Mutating a nanobody against an Ignisphaera ArsR family transcriptional regulator

Target, the ArsR family regulator: MTILQKYALSIPEHIRKKIDVLGRPCIWSIVAHLNSLDDKTINITSLITKLNSNYNHTIKCVELMKSLDMVQEVRVGRVRLIKLNVDNEFVKAIIDILGL

Starting nanobody, numbered sequentially along the chain: QVQLVESGGGSVQAGGSLRLSCVASGDTSSISAVGWFRQAPGKEREGVAALARRFDLKYYADSVKGRFTVSLDNAKNTVYLQMNSLKPEDTALYYCAADLKKSSGTVYFDDLDYWGQGTQVTVSA

Modelled complex:
């Protein structure tokens, strides 16, 4: 086992997951933008436009946020609404760090 | 299992207001979302308003936005649809429907598990 392999294995998985989440700029941008909205809700097409991003990148980020309970999605026909979970630990930390 | 009973329908002149109620019974703690739907004769059923219980996420169809308000009274297990500024085109049989808790971060309002019998709303010119 190399020194690099040893250090990689010494970081517990639950900590590495947090690092991965907090290291994704898209998550910070989505939290900041949703938090700025009165109802904390946006349709996904508008979110992609506001982030000046592409569909695949934004969806990947949203799916990760859904799996971490940071947002909830509601689908009504072709409409996809995304709402921020302000009680989520990552969301609260990001809002606090950004001074929002 | 969940049972849903709508009430509050009736006849009203254009410009009037009605409040529909949807009372849930049975395993109501499992309800994750409730939607209001309507169907006029000869037309397809359409979603009118919806409320995802978690995060209080609300949806309104464009045709009713600003006129209708969905709300939940947890103590009474009742979902309301406040309908203001009613128009003749709002005439329809109104249903409530509910979805039960799921593990996913997505609520789908196109395929709800439980449906009420409906309550008639008639708006005369």

All structures and effects on binding described here come from computation, and none has been measured.

What does Y59V do? In the binder's CDR2 loop, Tyr59 rests against target Val76 and Leu81.

Result: The mutant underperforms the starting design in silico and cannot be placed reliably on the target. Valine is probably too short to reach this hydrophobic pair. The starting sequence remains the working design.

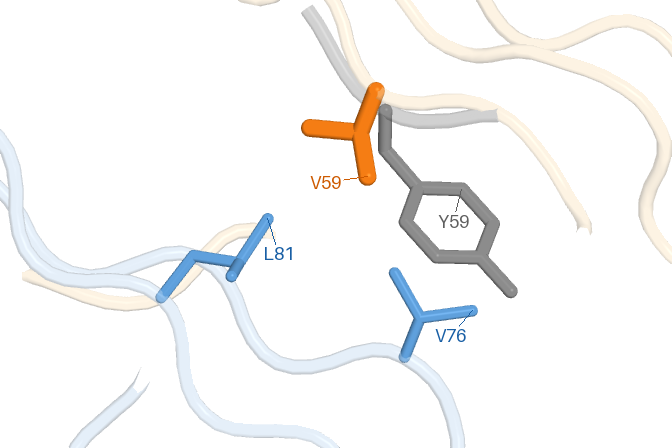
Y59V overlaid on the earlier pose, with the old side chain gray, the new one orange, and target Val76 and Leu81 blue. In every panel, a dashed line is a polar contact in that particular model; only those that persist from model to model count as bonds in the text.

How do L100T, S104R and F109V fare together in CDR3? Binder Leu100 and Ser104 make no steady contact, while Phe109 touches target Val74 and Val76 and pairs its backbone with that of Arg75.

Result: This mutant outperforms the working design in silico and replaces it. Binder Val109 keeps the bond to target Arg75 and the Val76 contact, Arg104 grazes target Lys66, and Thr100 makes no steady contact. These contacts do not explain the gain.

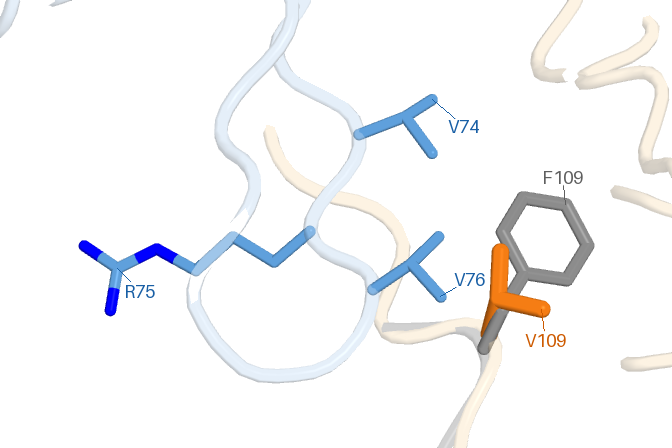
F109V with target Val74, Arg75 and Val76.

What follows from F55N? The binder's Phe55, in CDR2, lies against target Val71, Gln72, Lys83 and Asn85, and its backbone hydrogen-bonds to Lys83.

Result: F55N outperforms in silico and is carried forward. Asn55 gives up target Val71 but adds hydrogen bonds to Asn85 and the Lys83 backbone. Binder Ala52 now touches target Gln72, and binder Arg54 settles against target Asp69 and Asn85. A small amide likely suits this largely polar patch better than an aromatic ring.

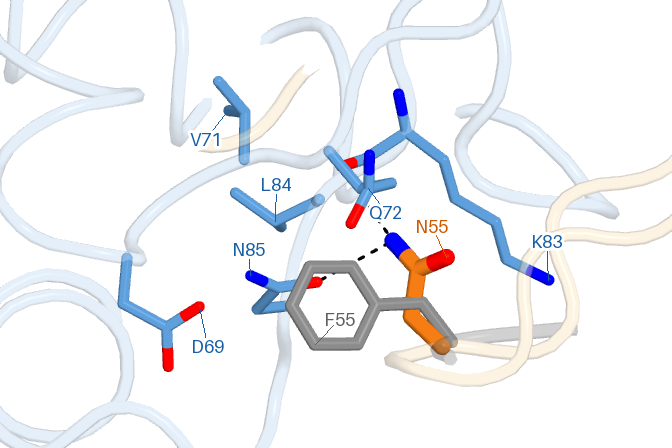
F55N with target Gln72, Lys83 and Asn85.

What about T106P, V107K and V109K? Binder Thr106 hydrogen-bonds to target Lys66 and Glu73 and touches Arg75. Binder Val107 pairs backbones with target Glu73 and Arg75, and Val109 does so with Arg75 while touching target Val76.

Result: The mutant underperforms by a wide margin in silico, with no dependable placement. Proline lacks both a hydroxyl and a backbone NH, and the lysines may be repelled by target Arg75, but their effects cannot be separated.

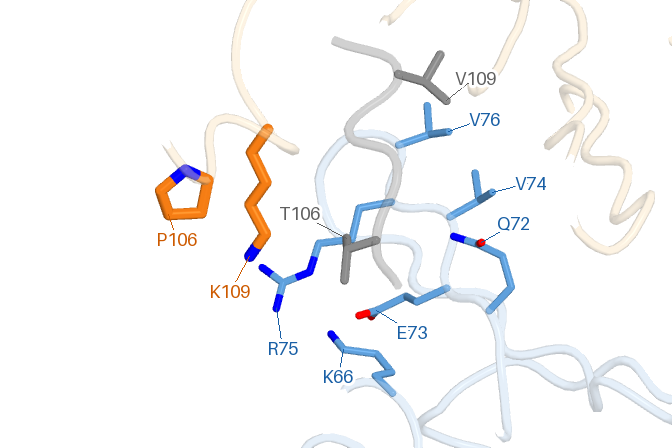
T106P and V109K overlaid on the earlier pose, with target Lys66, Glu73, Arg75 and Val76.

How does the binder respond to D56A, Y108F and V109L? Its Asp56 backbone bonds to target Lys83, Tyr108 leans on target Arg75, and Val109 meets target Arg75 and Val76.

Result: In silico it underperforms heavily, and its position on the target becomes uncertain. Two of the mutations are chemically conservative, and the cause is unresolved.

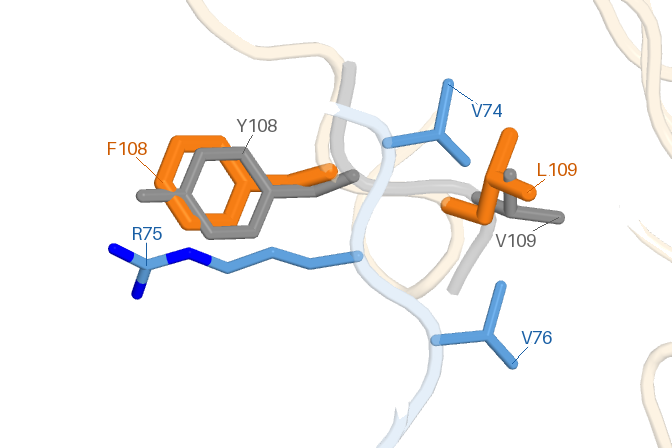
V109L and Y108F with target Val74, Arg75 and Val76.

What is the effect of G105T? The backbone of binder Gly105 hydrogen-bonds to target Gln72 and to the Glu73 backbone.

Result: This mutant greatly underperforms in silico, yielding no trustworthy complex. Glycine may allow a close approach or backbone shape that branched threonine cannot.

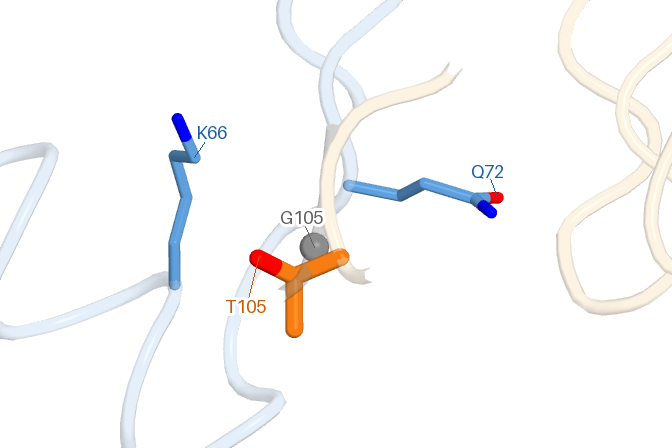
G105T with target Lys66 and Gln72.

What happens with A52T, Y59M and V109M? Binder Ala52 touches target Gln72, Tyr59 covers target Val76 and Leu81, and Val109 meets target Arg75 and Val76.

Result: The combination underperforms sharply in silico. Thr52 hydrogen-bonds to target Gln72, Met59 adds target Val74, and Met109 keeps valine's contacts. However, binder Arg54 and Asn55 lose interactions with target Asn85, and Arg54 loses a salt bridge to target Asp87. Those polar losses may outweigh the new contacts.

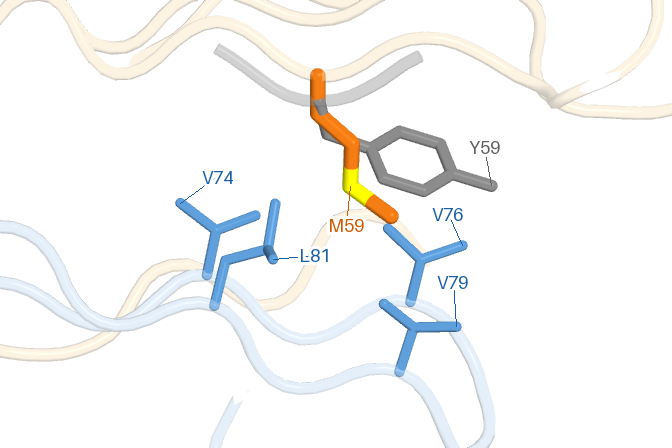
Y59M with target Val74, Val76, Val79 and Leu81.

Where do Y59F, Y108S and D110S lead? Binder Tyr59 contacts target Val76 and Leu81, Tyr108 lies along target Arg75, and Asp110 hydrogen-bonds to the backbone of target Gly77.

Result: The mutant strongly underperforms in silico, and no clear binding mode emerges. Losing the ring at 108 or the carboxylate at 110 could loosen CDR3, though the missing hydroxyl at 59 may also matter.

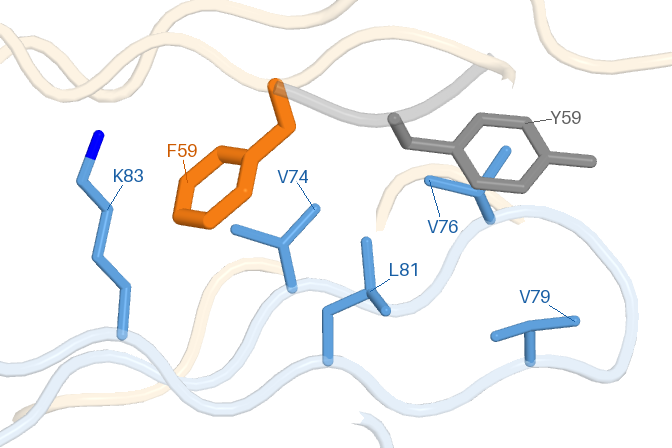
Y59F with target Val74, Val76 and Leu81.

What do D56S, L57I and Y108F change? Binder Leu57 nestles among target Thr41, Gln72, Glu73, Val74, Leu81 and Lys83. Asp56 bonds through its backbone to target Lys83, and Tyr108 touches target Arg75.

Result: In silico the trio underperforms by far, without a reliable fit. Isoleucine branches nearer the backbone and may suit leucine's niche poorly. Yet Y108F also appears in an earlier underperforming combination, so the blame stays open.

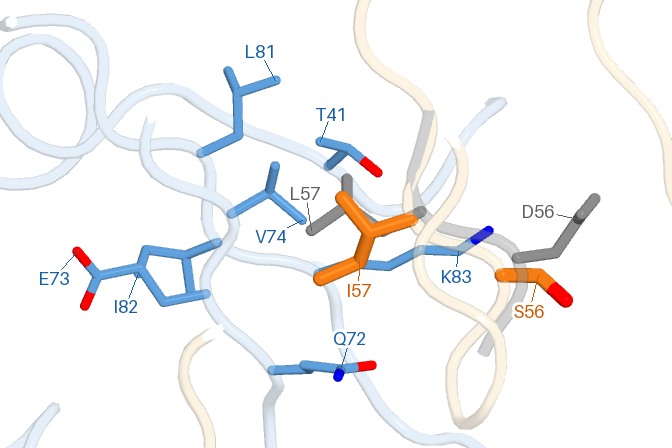
L57I and D56S with target Thr41, Val74, Leu81 and Lys83.

What does A33G do? Binder Ala33, in CDR1, has no lasting contact with the target.

Result: The mutant outperforms in silico and becomes the working design. Gly33 has no lasting contact either, so the contacts offer no explanation. An indirect effect on neighbouring loops is possible.

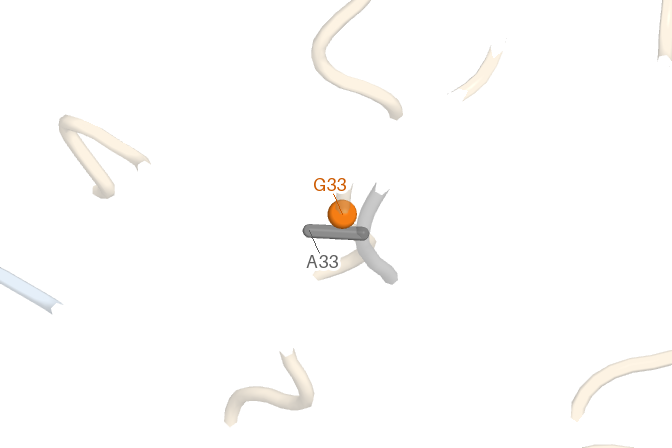
A33G, with no target residue near enough to draw.

How does L57G fare? Binder Leu57 touches target Thr41, Gln72 through Val74, and Leu81 through Lys83.

Result: It underperforms severely in silico, leaving the complex poorly defined. Removing the side chain probably leaves a gap where leucine bridges the target's strands.

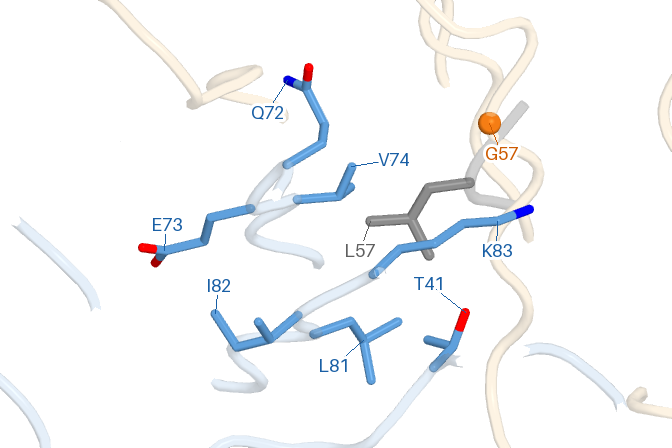
L57G with target Thr41, Gln72 to Val74, and Leu81 to Lys83.

What comes of N55F, L57F and R104S? Binder Asn55 hydrogen-bonds to target Lys83 and Asn85, Leu57 fills its niche by target Val74 and Leu81, and Arg104 brushes target Lys66.

Result: The mutant greatly underperforms in silico and finds no convincing position. Phe55 cannot make asparagine's side-chain bonds, and Phe57 may be too bulky. The starting design forms a modelled complex with Phe55 and Ser104, which casts suspicion on L57F without isolating it.

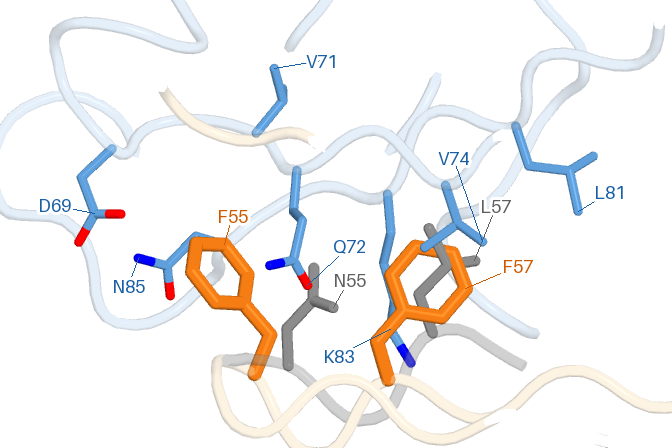
L57F and N55F with target Gln72, Val74, Leu81, Lys83 and Asn85.

What about R54L? Binder Arg54 forms salt bridges with target Asp69 and Asp87, both in loops, and touches Gln72 and Asn85.

Result: R54L underperforms by a large margin in silico. Leu54 still touches target Asp69 and Gln72, but the salt bridges and Asn85 contact vanish, and binder Leu57 loses target Gln72. Positive charge appears important beside these acidic residues.

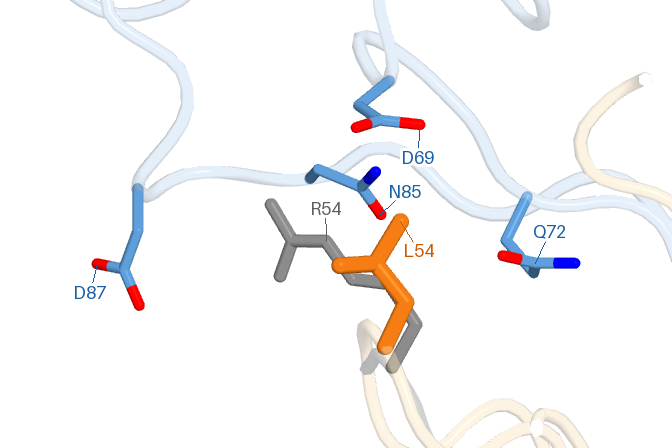
R54L with target Asp69, Gln72, Asn85 and Asp87.

What is the effect of T106I? Binder Thr106 hydrogen-bonds to target Lys66 and Glu73 and sits against Glu73 and Arg75.

Result: In silico this mutant underperforms heavily, and its placement is uncertain. Isoleucine keeps the branching but replaces the hydroxyl with hydrocarbon, probably a poor trade among charged residues.

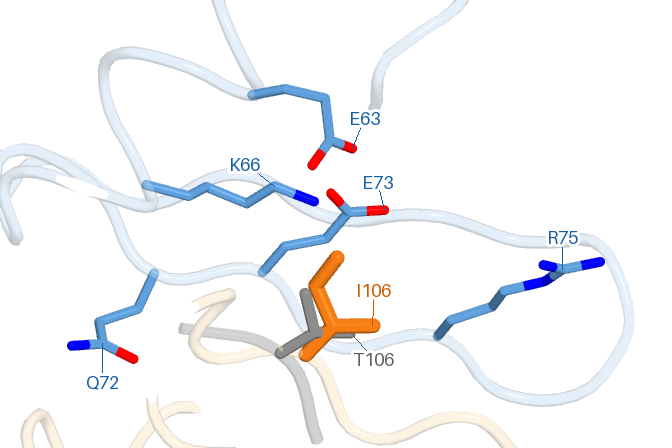
T106I with target Lys66, Glu73 and Arg75.

How do N55F, G105K and V107T fare together? Binder Asn55 bonds to target Lys83 and Asn85, while the Gly105 and Val107 backbones bond along target Gln72, Glu73 and Arg75.

Result: They strongly underperform in silico, giving no credible complex. Earlier single mutations favor asparagine over phenylalanine at 55 and glycine over threonine at 105, so both sites are plausible causes. The part played by V107T is unknown.

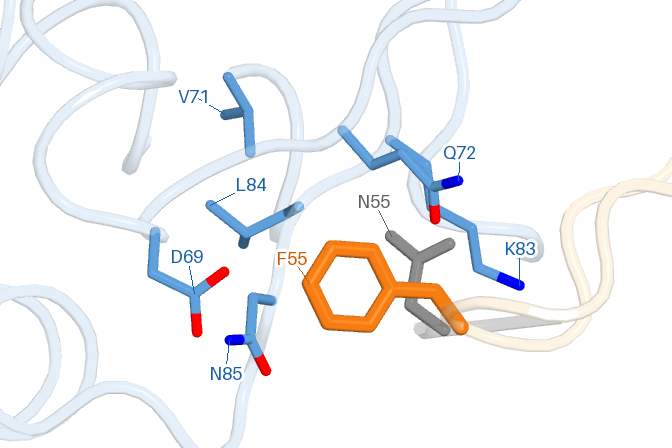
N55F with target Gln72, Lys83 and Asn85.

What follows from Y108H? Binder Tyr108 rests on target Arg75.

Result: The mutant roughly matches the working design in silico, and Tyr108 stays. His108 also rests on Arg75, suggesting that another flat, polar ring can serve here.

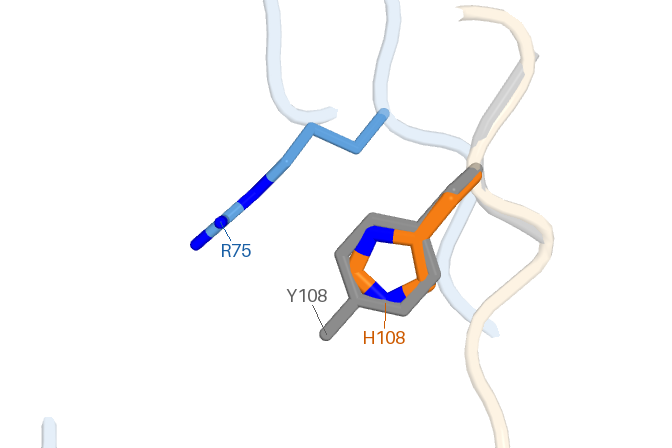
Y108H with target Arg75.

What does R104A change? Binder Arg104 makes only glancing contact with target Lys66.

Result: Performance in silico is about level, so Arg104 is retained. Ala104 has a similarly marginal contact, which suggests the long charged side chain contributes little.

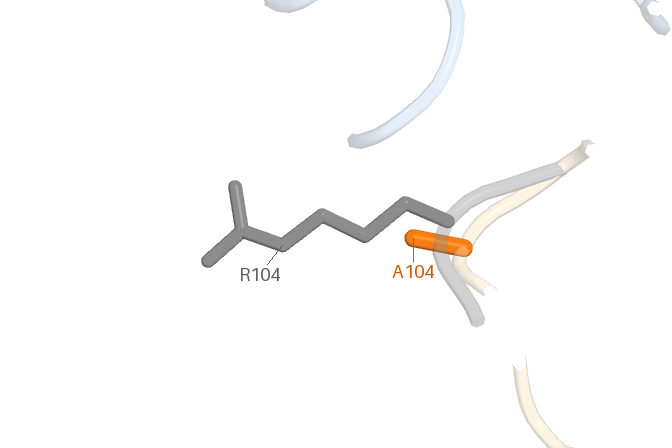
R104A, with no target residue near enough to draw.

The best design carries A33G, F55N, L100T, S104R and F109V. It far outperforms the starting nanobody in silico, and its interface is predicted with confidence.

Final sequence: QVQLVESGGGSVQAGGSLRLSCVASGDTSSISGVGWFRQAPGKEREGVAALARRNDLKYYADSVKGRFTVSLDNAKNTVYLQMNSLKPEDTALYYCAADTKKSRGTVYVDDLDYWGQGTQVTVSA

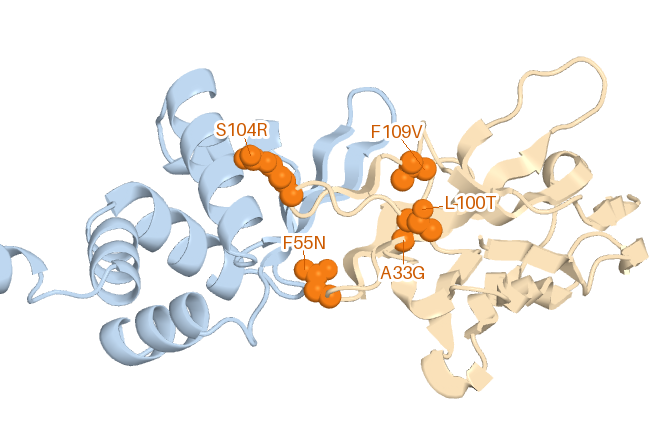
The final complex, with the target pale blue, the binder pale orange, and side chains that differ from the start as orange spheres.

The predictions favor a binder that holds the target's strands with CDR2 and CDR3. In CDR2, they favor positive Arg54 beside target Asp69 and Asp87, and the small amide of Asn55 bonding to target Lys83 and Asn85. Hydrophobic Leu57 bridges the strands, and the large Tyr59 ring covers target Val76 and Leu81.

In CDR3, binder residues 105, 107 and 109 pair backbones with target Glu73 and Arg75. The favored pattern is glycine at 105, a threonine hydroxyl at 106, and tyrosine or histidine at 108. Val107, Val109 and Asp110 complete the modelled interface, though none is tested alone. Position 104 accepts arginine or alanine, and glycine is favored at 33 in CDR1 for unclear reasons.

The predictions argue against replacing the binder's charge at 54 or hydroxyl at 106 with hydrocarbon, restoring phenylalanine at 55, shrinking 57 or 59, and adding bulk at 105.